Engineer: The target is a bacterial four helix bundle protein: MVFAKRFEELEVWQTARELTRQIYELTRTGSFSHDFGLRDQIRRAAVSIMSNIAEGYESGSKPAYLRYLSYAKASAGEVRAQLYVALDAGYLSPESYDALHNLAEKCSAQLSRFIVSLGGTYGT

The starting nanobody, numbered sequentially along its chain, is: QLQLVESGGGLVQAGGSMRLSCAASRNSKIAFVGWHRQAPGKQRELVAKIGPFFTEYADSVKGRFTISRDNTKNTVYLQMNSLKVEDTAVYYCAALDARSLDLYWGQGTQVTVSS

The two are predicted to dock like this:
């Protein structure tokens, strides 16, 4: 039995990292890249998922850990909402939307399971 | 599938001590490990939890029980001191897999504290 010693070993953080990578890729070119407002908002929300998971893992206390994980879950919801805006604005193909939506939902579900298992109750 | 094996349970007199061990059946990355207990007629309750950066104890065992890990043996321990009859229960180890985020349980070990 080996403890995960670093937040990079957490699957939920790896999911958030892949989501963020794809968001930066899709916002770097084309019409999406010219909507500075939405582009900057969705990039910040995606990075916040990763940052909050890392801060919670490093916090050294269970209440702080739960609080940061709840912030990360809220940021995943923000990304999901902003993906609808990007889709409706015509910035994303249906394929790109589906891929990002599925990653954001996977990340949210992983955060929910982590929160529940750690001893918190969010959205039950 | 991760399998957890508890050991160290048995009969002990009130005021005595006992150490429980929890070992995983194979290499898995673990987010945290907890000890839980279920007394006759009661719901299962958390006793202690350990992660890479935290420990936590139920109020009823604080100062008497110590959760620890041995990285060289990949084992988590529950040292139980000043045992009371009220500590009599089946003790379960639980671990959250860091990759799958599935929660795995051991089969339990009986601890009986006699007066």
């Amino acid at each position: 039995m080996v403890f995960a010693k670093r937040f990079e070993e957490l699957e939920v953080w790896q999911t958030a990292r892949e989501l963020t990578r794809q968001i930066y890729e899709l916002t770097r070119t084309g019409s999406f890249s010219h909507d500075f407002g939405l582009r900057d908002q969705i990039r910040r929300a995606a990075v916040s998922i990763m940052s909050n998971i890392a801060e919670g893992y490093e916090s050294g206390s269970k209440p702080a850990y739960l609080r940061y994980l709840s912030y990360a879950k809220a940021s995943a919801g923000e990304v999901r909402a902003q993906l609808y805006v990007a889709l409706d604005a015509g910035y994303l193909s249906p394929e790109s939307y589906d891929a990002l939506h599925n990653l954001a939902e996977k990340c949210s579900a992983q955060l929910s399971r982590f929160i529940v298992s750690l001893g918190g109750t969010y959205g039950t | 599938q991760l399998q957890l094996v508890e050991s160290g349970g048995g009969l002990v007199q009130a005021g005595g001590s006992m150490r429980l061990s929890c070992a995983a059946s194979r290499n898995s990355k673990i987010a945290f490990v907890g000890w839980h207990r279920q007394a006759p007629g009661k719901q299962r309750e958390l006793v202690a939890k350990i992660g890479p950066f935290f420990t936590e104890y139920a109020d009823s065992v604080k100062g008497r029980f110590t959760i620890s890990r041995d990285n060289t043996k990949n084992t988590v321990y529950l040292q139980m001191n000043s045992l009371k009859v009220e500590d009599t229960a089946v003790y379960y180890c639980a671990a959250l897999d860091a990759r799958s985020l599935d929660l795995y349980w051991g089969q339990g070990t009986q601890v009986t504290v006699s007066s």

All structures and shifts in binding here are predictions, not measurements.

The binder's Lys29 touches target Val2 and forms a salt bridge with Glu9, while its Ser100 backbone hydrogen-bonds to target Arg113. If we swap in K29Y and S100H, does the binder hold on any differently?

Analyst: Yes, it is predicted to hold less well, so the parent sequence stays. No reliable bound structure emerges, so contacts cannot explain the drop, and the two changes cannot be separated.

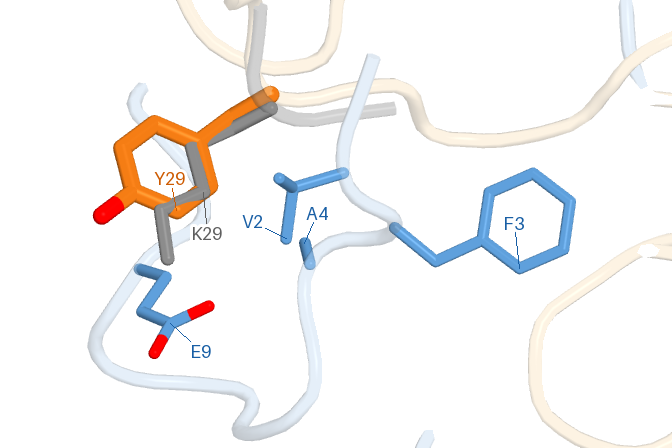
K29Y near target Val2 and Glu9, with the old side chain gray, the new one orange and target residues blue. Here and below, any dashes link polar atoms that lie close in one sampled model; the text follows the consensus of the predictions, so the two can differ.

Engineer: The binder's Leu96 rests against target Phe114 and Ser117. Good or bad for binding: L96D?

Analyst: Neither, by prediction, and we keep leucine. Asp96 hydrogen-bonds to target Ser117, which may offset the lost packing and a lost backbone bond between binder Ala98 and target Glu11.

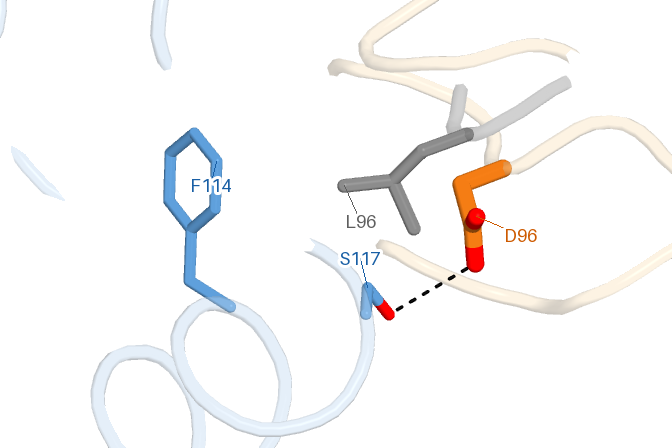
L96D beside target Phe114 and Ser117.

Engineer: The binder's Ile50 touches target Phe3, and its Ser100 has that backbone bond to target Arg113. Do I50W and S100K cost us anything?

Analyst: No cost; predicted binding holds, though neither change is adopted. Trp50 still meets Phe3, while Lys100 only grazes target Glu11 and Arg113. New contacts elsewhere, with target Met1, Gly120 and Thr121, may compensate for the missing bond.

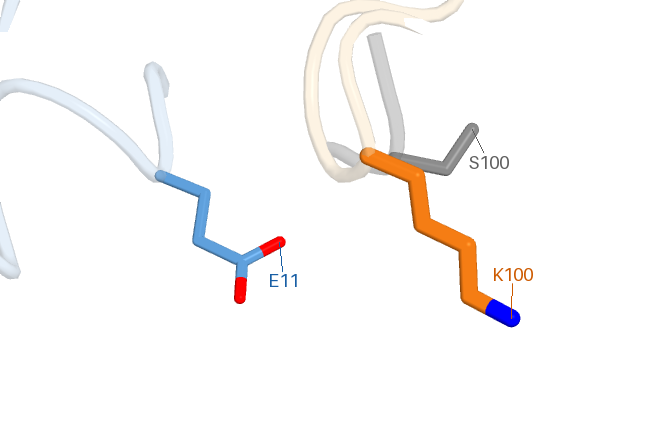
S100K near target Glu11.

Engineer: The binder's Arg99 only brushes target Glu9 and Glu11. If we make R99P, do we lose affinity?

Analyst: No, computed affinity is kept, and the parent sequence stands. Proline is just as peripheral, suggesting that arginine gains little from those acids. Elsewhere, binder Phe53 picks up target Tyr65, while binder Glu56 stops packing against target Lys62.

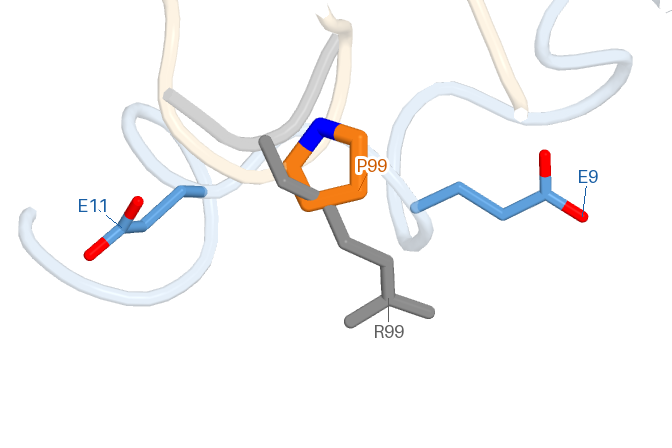
R99P near target Glu9 and Glu11.

Engineer: The binder's Phe32 lies against target Ser117 and Leu118, and its Ser100 still bonds to target Arg113. With F32Y and S100W, does it hold on any differently?

Analyst: Yes, its predicted hold weakens, and we keep neither change. The bound structure is too uncertain to show why. The added hydroxyl might sit poorly by Leu118, or tryptophan might crowd the CDR3 loop, but either is a guess.

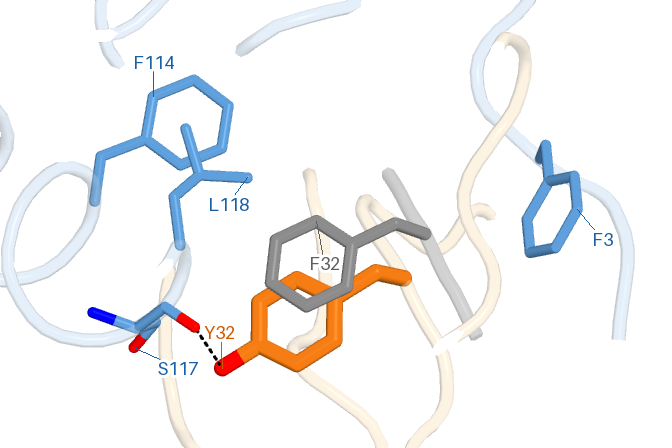
F32Y near target Phe114, Ser117 and Leu118.

Engineer: Back to the binder's Lys29, on target Val2 and Glu9. Is K29V alone good or bad for binding?

Analyst: Neither; the prediction is much as before, and lysine stays. Val29 touches target Ala4 instead, so a small hydrophobic contact can apparently stand in for the salt bridge.

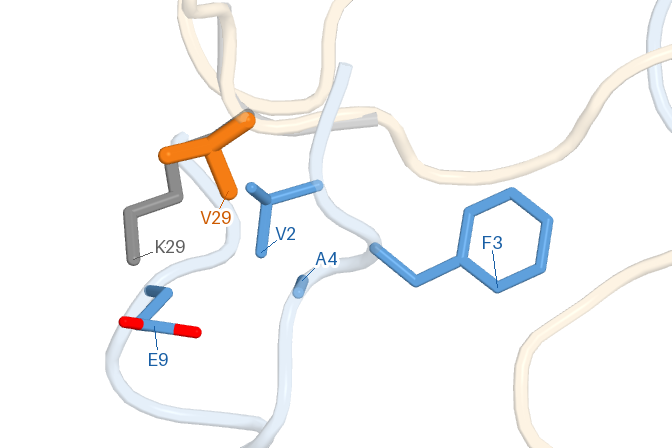
K29V with target Val2, Ala4 and Glu9.

Engineer: The binder's Phe53, in CDR2, leans on target Tyr57. Does F53R cost us anything in binding?

Analyst: No, it brings a large predicted gain and enters the parent sequence. Arg53 keeps the Tyr57 contact and adds a salt bridge to target Glu58, while binder Phe54 gains target Ser61. Arginine probably suits this spot because it can lie against a ring while pairing with the neighbouring acid.

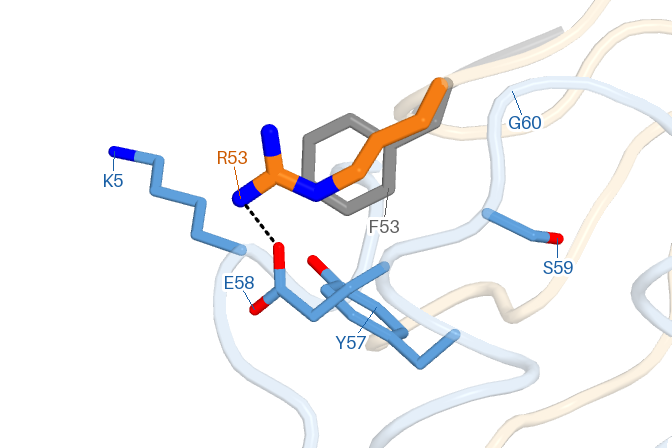
F53R beside target Tyr57 and Glu58.

Engineer: Now the binder's Lys29 pairs with target Glu9, and its Pro52 touches target Phe3 and Tyr57. If we make K29Y and P52L, do we lose affinity?

Analyst: Yes, predicted affinity falls steeply, so both are dropped. Tyr29 trades Glu9 for target Val2, and Leu52 trades Phe3 for target Lys5. Binder Ile30 and Ile50 also lose Phe3, and Val33 loses target Met1. Disturbed packing around the target's N-terminus is a plausible cause, though neither change is isolated.

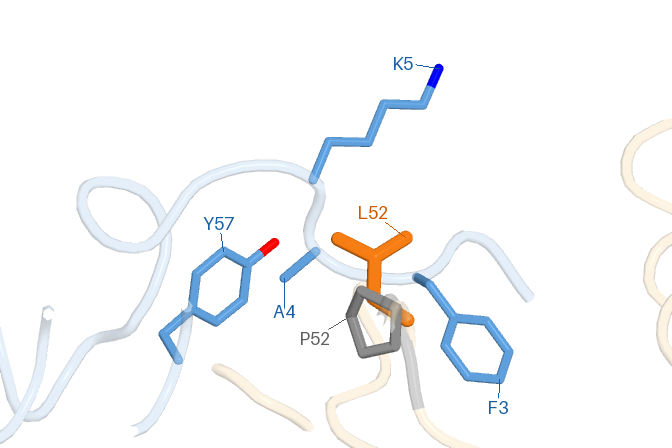
P52L among target Phe3, Lys5 and Tyr57.

Engineer: The binder's Leu96, in CDR3, still lies on target Phe114 and Ser117. If we swap in L96F, does the binder hold on any differently?

Analyst: Yes, it is predicted to hold on better, and L96F is carried forward. Phe96 keeps both contacts and reaches target Arg113, so the broad ring probably covers this helix face better. Binder Leu101 shifts from target Phe114 to Glu11.

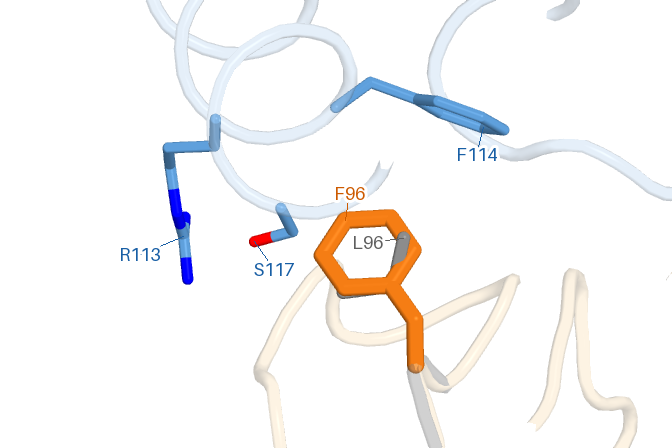
L96F with target Arg113, Phe114 and Ser117.

Engineer: The binder's Phe54 nestles among target Ser61, Lys62, Tyr65 and Leu118. Good or bad for binding: F54W?

Analyst: Neither in the predictions, so phenylalanine stays. Tryptophan keeps those partners and adds target Gly60, but binder Ile30 loses target Phe3 and binder Leu46 loses target Thr121. The gains and losses may cancel.

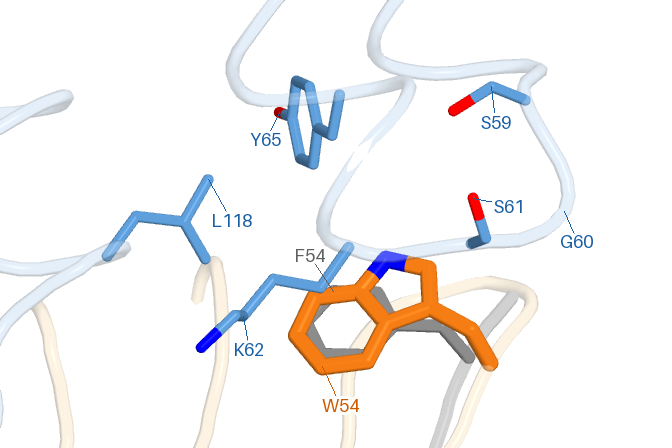
F54W among target Gly60, Ser61, Lys62, Tyr65 and Leu118.

Engineer: With the binder's Phe54 in that same patch, does F54N cost us anything?

Analyst: Yes, a great deal of predicted binding, and the variant is discarded. There is no trustworthy bound structure to inspect. Since both aromatic residues serve here, small, polar asparagine probably leaves target Tyr65 and Leu118 poorly covered.

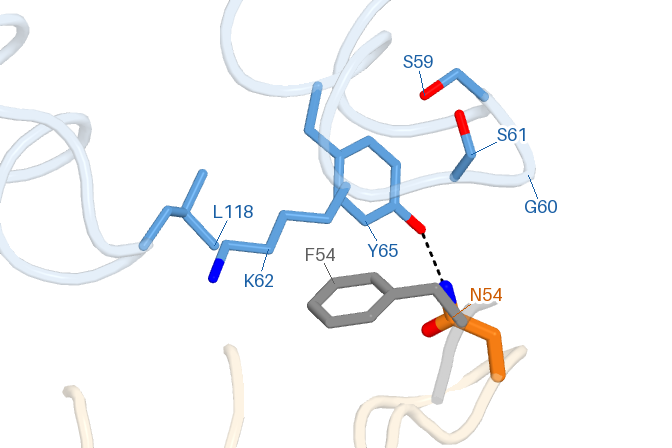
F54N with target Ser61, Lys62, Tyr65 and Leu118.

Engineer: The binder's Asn27 skims target Met1 and Val2. Its Leu101 touches target Glu11 and Gln110, with a backbone hydrogen bond to Arg113. If we make N27L and L101A, do we lose affinity?

Analyst: Yes, modelled affinity falls, and we take neither. Leu27 hardly reaches Val2, and Ala101 keeps Gln110 and Arg113 but loses Glu11. The shorter side chain may be responsible, despite new contacts elsewhere with target Met1 and Ser117, but N27L could contribute too.

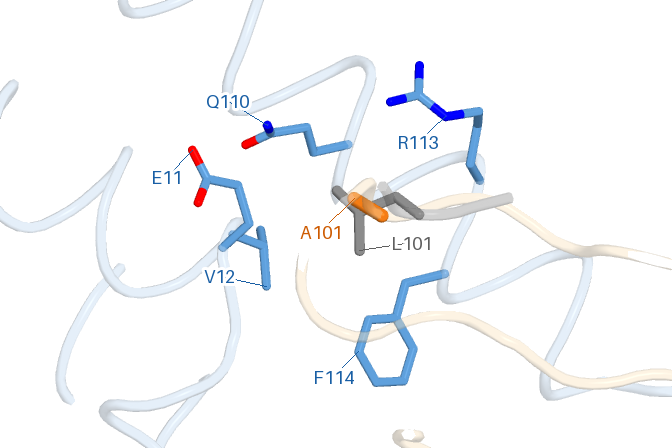
L101A near target Glu11, Gln110 and Arg113.

Engineer: Staying with the binder's Leu101, between target Glu11 and Gln110, does the L101Y variant hold on any differently?

Analyst: Yes, its computed hold is far weaker, so leucine remains. Tyr101 adds contacts with target Val12 and Phe114 and hydrogen-bonds to the Val12 backbone, but its own backbone bond to target Arg113 disappears. The rigid ring may fit only by displacing the loop, so touching more of the target need not help.

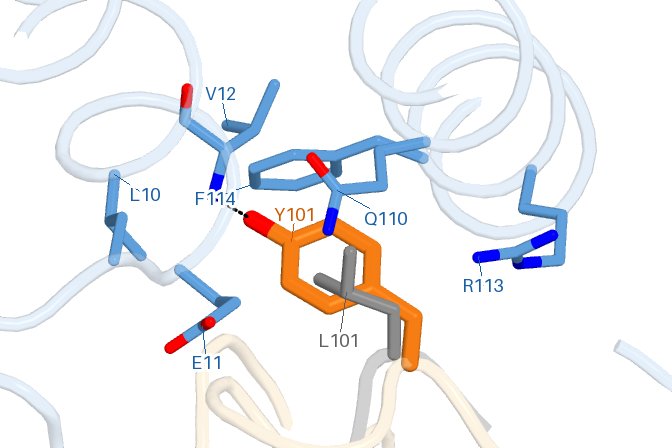
L101Y among target Glu11, Val12, Gln110, Arg113 and Phe114.

Engineer: The binder's Asn27 is still only just in reach of target Met1 and Val2. Is N27Y good or bad for binding?

Analyst: Neither good nor bad, as modelled, and the parent sequence is unchanged. Tyr27 settles against Val2, while binder Lys29 gains target Ala4 and binder Val33 gains target Met1. Extra packing at this edge seems to be worth little.

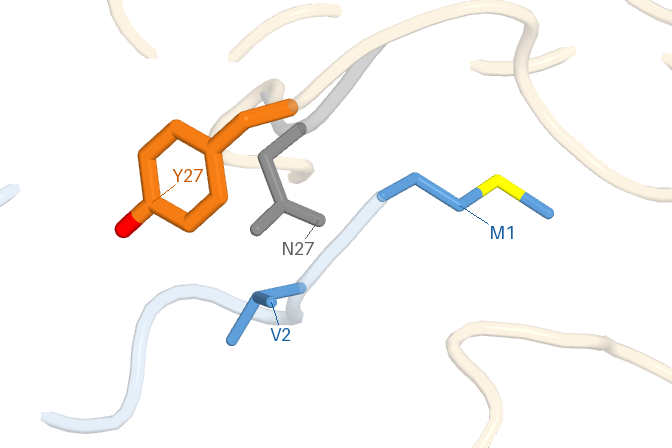
N27Y beside target Met1 and Val2.

Engineer: The binder's Gly51, in CDR2, makes only glancing contact with target Phe3. Does G51P cost us anything?

Analyst: Yes, predicted binding drops sharply, and glycine stays. Pro51 merely brushes target Leu118. Binder Phe54 gains target Gly60, but binder Phe32 loses target Phe114 and binder Leu46 loses target Thr121. Proline restricts the backbone where glycine leaves it free, so it may reshape the loop and shift how the binder sits.

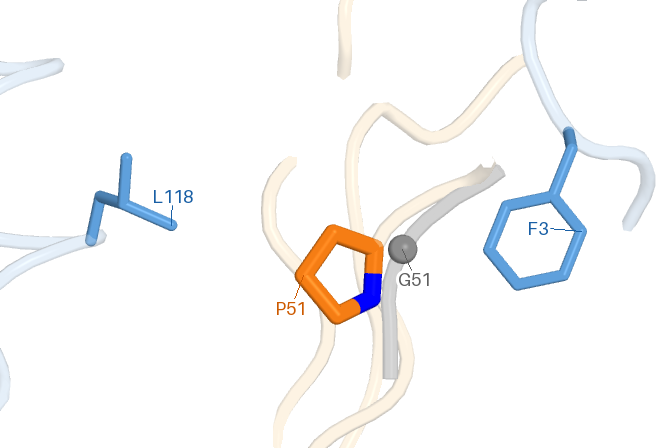
G51P near target Phe3 and Leu118.

Engineer: The binder's Phe96 now spans target Arg113, Phe114 and Ser117. If we make F96N, do we lose affinity?

Analyst: Yes, expected affinity falls a long way, so we keep phenylalanine. No dependable bound structure is available. Losing the ring's coverage is a likely factor, but polarity alone cannot explain it, since aspartate matches leucine here in the starting sequence.

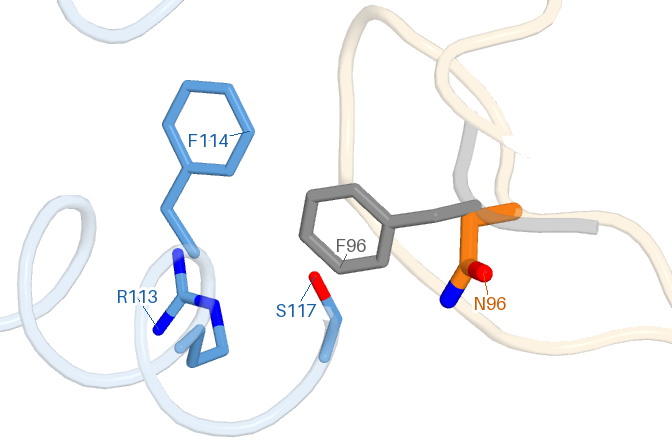
F96N with target Arg113, Phe114 and Ser117.

Engineer: The binder's Ser28 shares a backbone hydrogen bond with target Val2, and its Lys29 pairs with target Glu9. If we swap in S28F and K29L, is the hold any different?

Analyst: Not really; it is predicted to be about the same, and neither is adopted. Phe28 keeps the backbone bond and adds target Met1, while Leu29 rests on target Ala4 and Glu9 without a salt bridge. These contacts may be offset elsewhere, as binder Leu46 loses target Thr121 and binder Leu101 loses target Glu11.

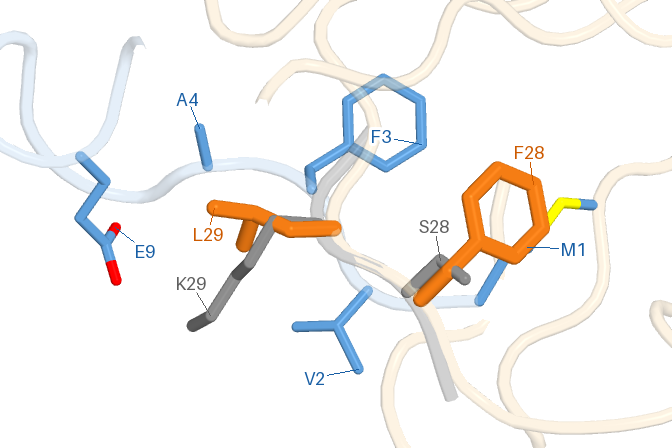
S28F and K29L with target Met1, Val2, Ala4 and Glu9.

Engineer: The binder's Lys29 still has its salt bridge to target Glu9, and its Leu101 meets target Glu11, Gln110 and Arg113. Good or bad for binding: K29I with L101M?

Analyst: Good, by prediction, and both join the parent sequence. Ile29 lies against target Ala4 and Glu9. Met101 keeps leucine's contacts, including the backbone bond to Arg113, and adds target Val12 and Phe114, while binder Leu103 gains target Ser117. Flexible methionine may reach the same surface as tyrosine without straining the loop, though neither change can be credited alone.

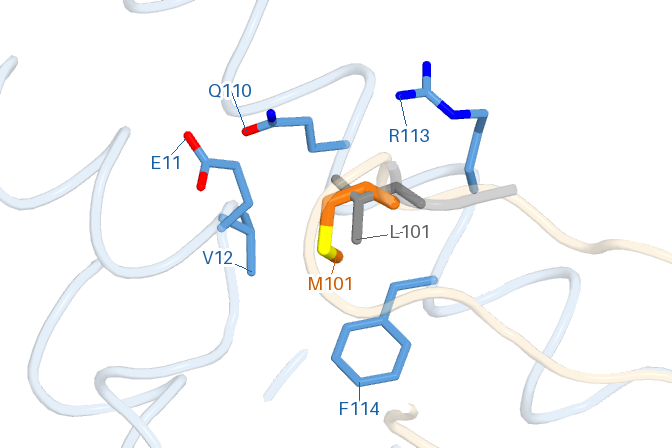
L101M among target Glu11, Val12, Gln110, Arg113 and Phe114.

Engineer: Which design comes out best overall?

Analyst: The one carrying K29I, F53R, L96F and L101M, which is predicted to bind far better than the starting nanobody, with a confidently modelled interface. Its sequence is: QLQLVESGGGLVQAGGSMRLSCAASRNSIIAFVGWHRQAPGKQRELVAKIGPRFTEYADSVKGRFTISRDNTKNTVYLQMNSLKVEDTAVYYCAAFDARSMDLYWGQGTQVTVSS

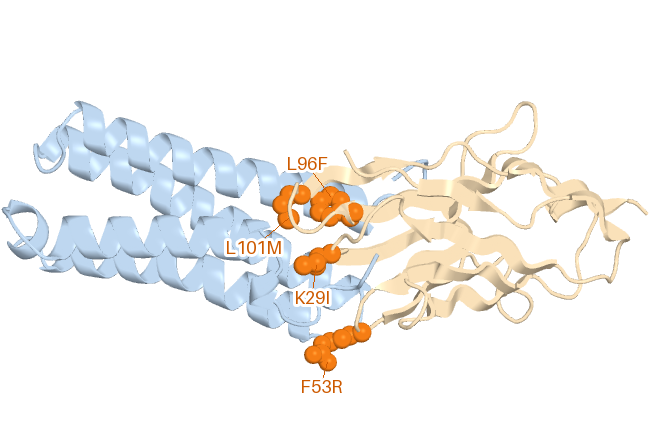
The whole final complex, with the target pale blue, the binder pale orange and the side chains that differ from the start as orange spheres.

Engineer: So what does this target want from a binder?

Analyst: The predictions favor arginine at binder position 53, against target Tyr57 and Glu58, and an aromatic ring at 54, against target Tyr65 and Leu118. They also favor phenylalanine at 96, across target Arg113, Phe114 and Ser117. At 101 they lean toward a flexible hydrophobic side chain that preserves the backbone bond to target Arg113, with methionine doing best alongside isoleucine at 29. The salt bridge at 29 appears dispensable when an aliphatic residue replaces it.

Around these positions, binder residues 28 and 30 pair with the backbone of the target's N-terminus, and binder Ile30, Val33, Ile50 and Pro52 enclose target Phe3. The predictions argue against asparagine at 54 or 96, proline at 51 and tyrosine at 101. K29Y, F32Y, P52L, N27L, L101A and histidine or tryptophan at 100 are suspect too, but appear only in paired changes. Added bulk at 27 or 28 brings no clear predicted gain.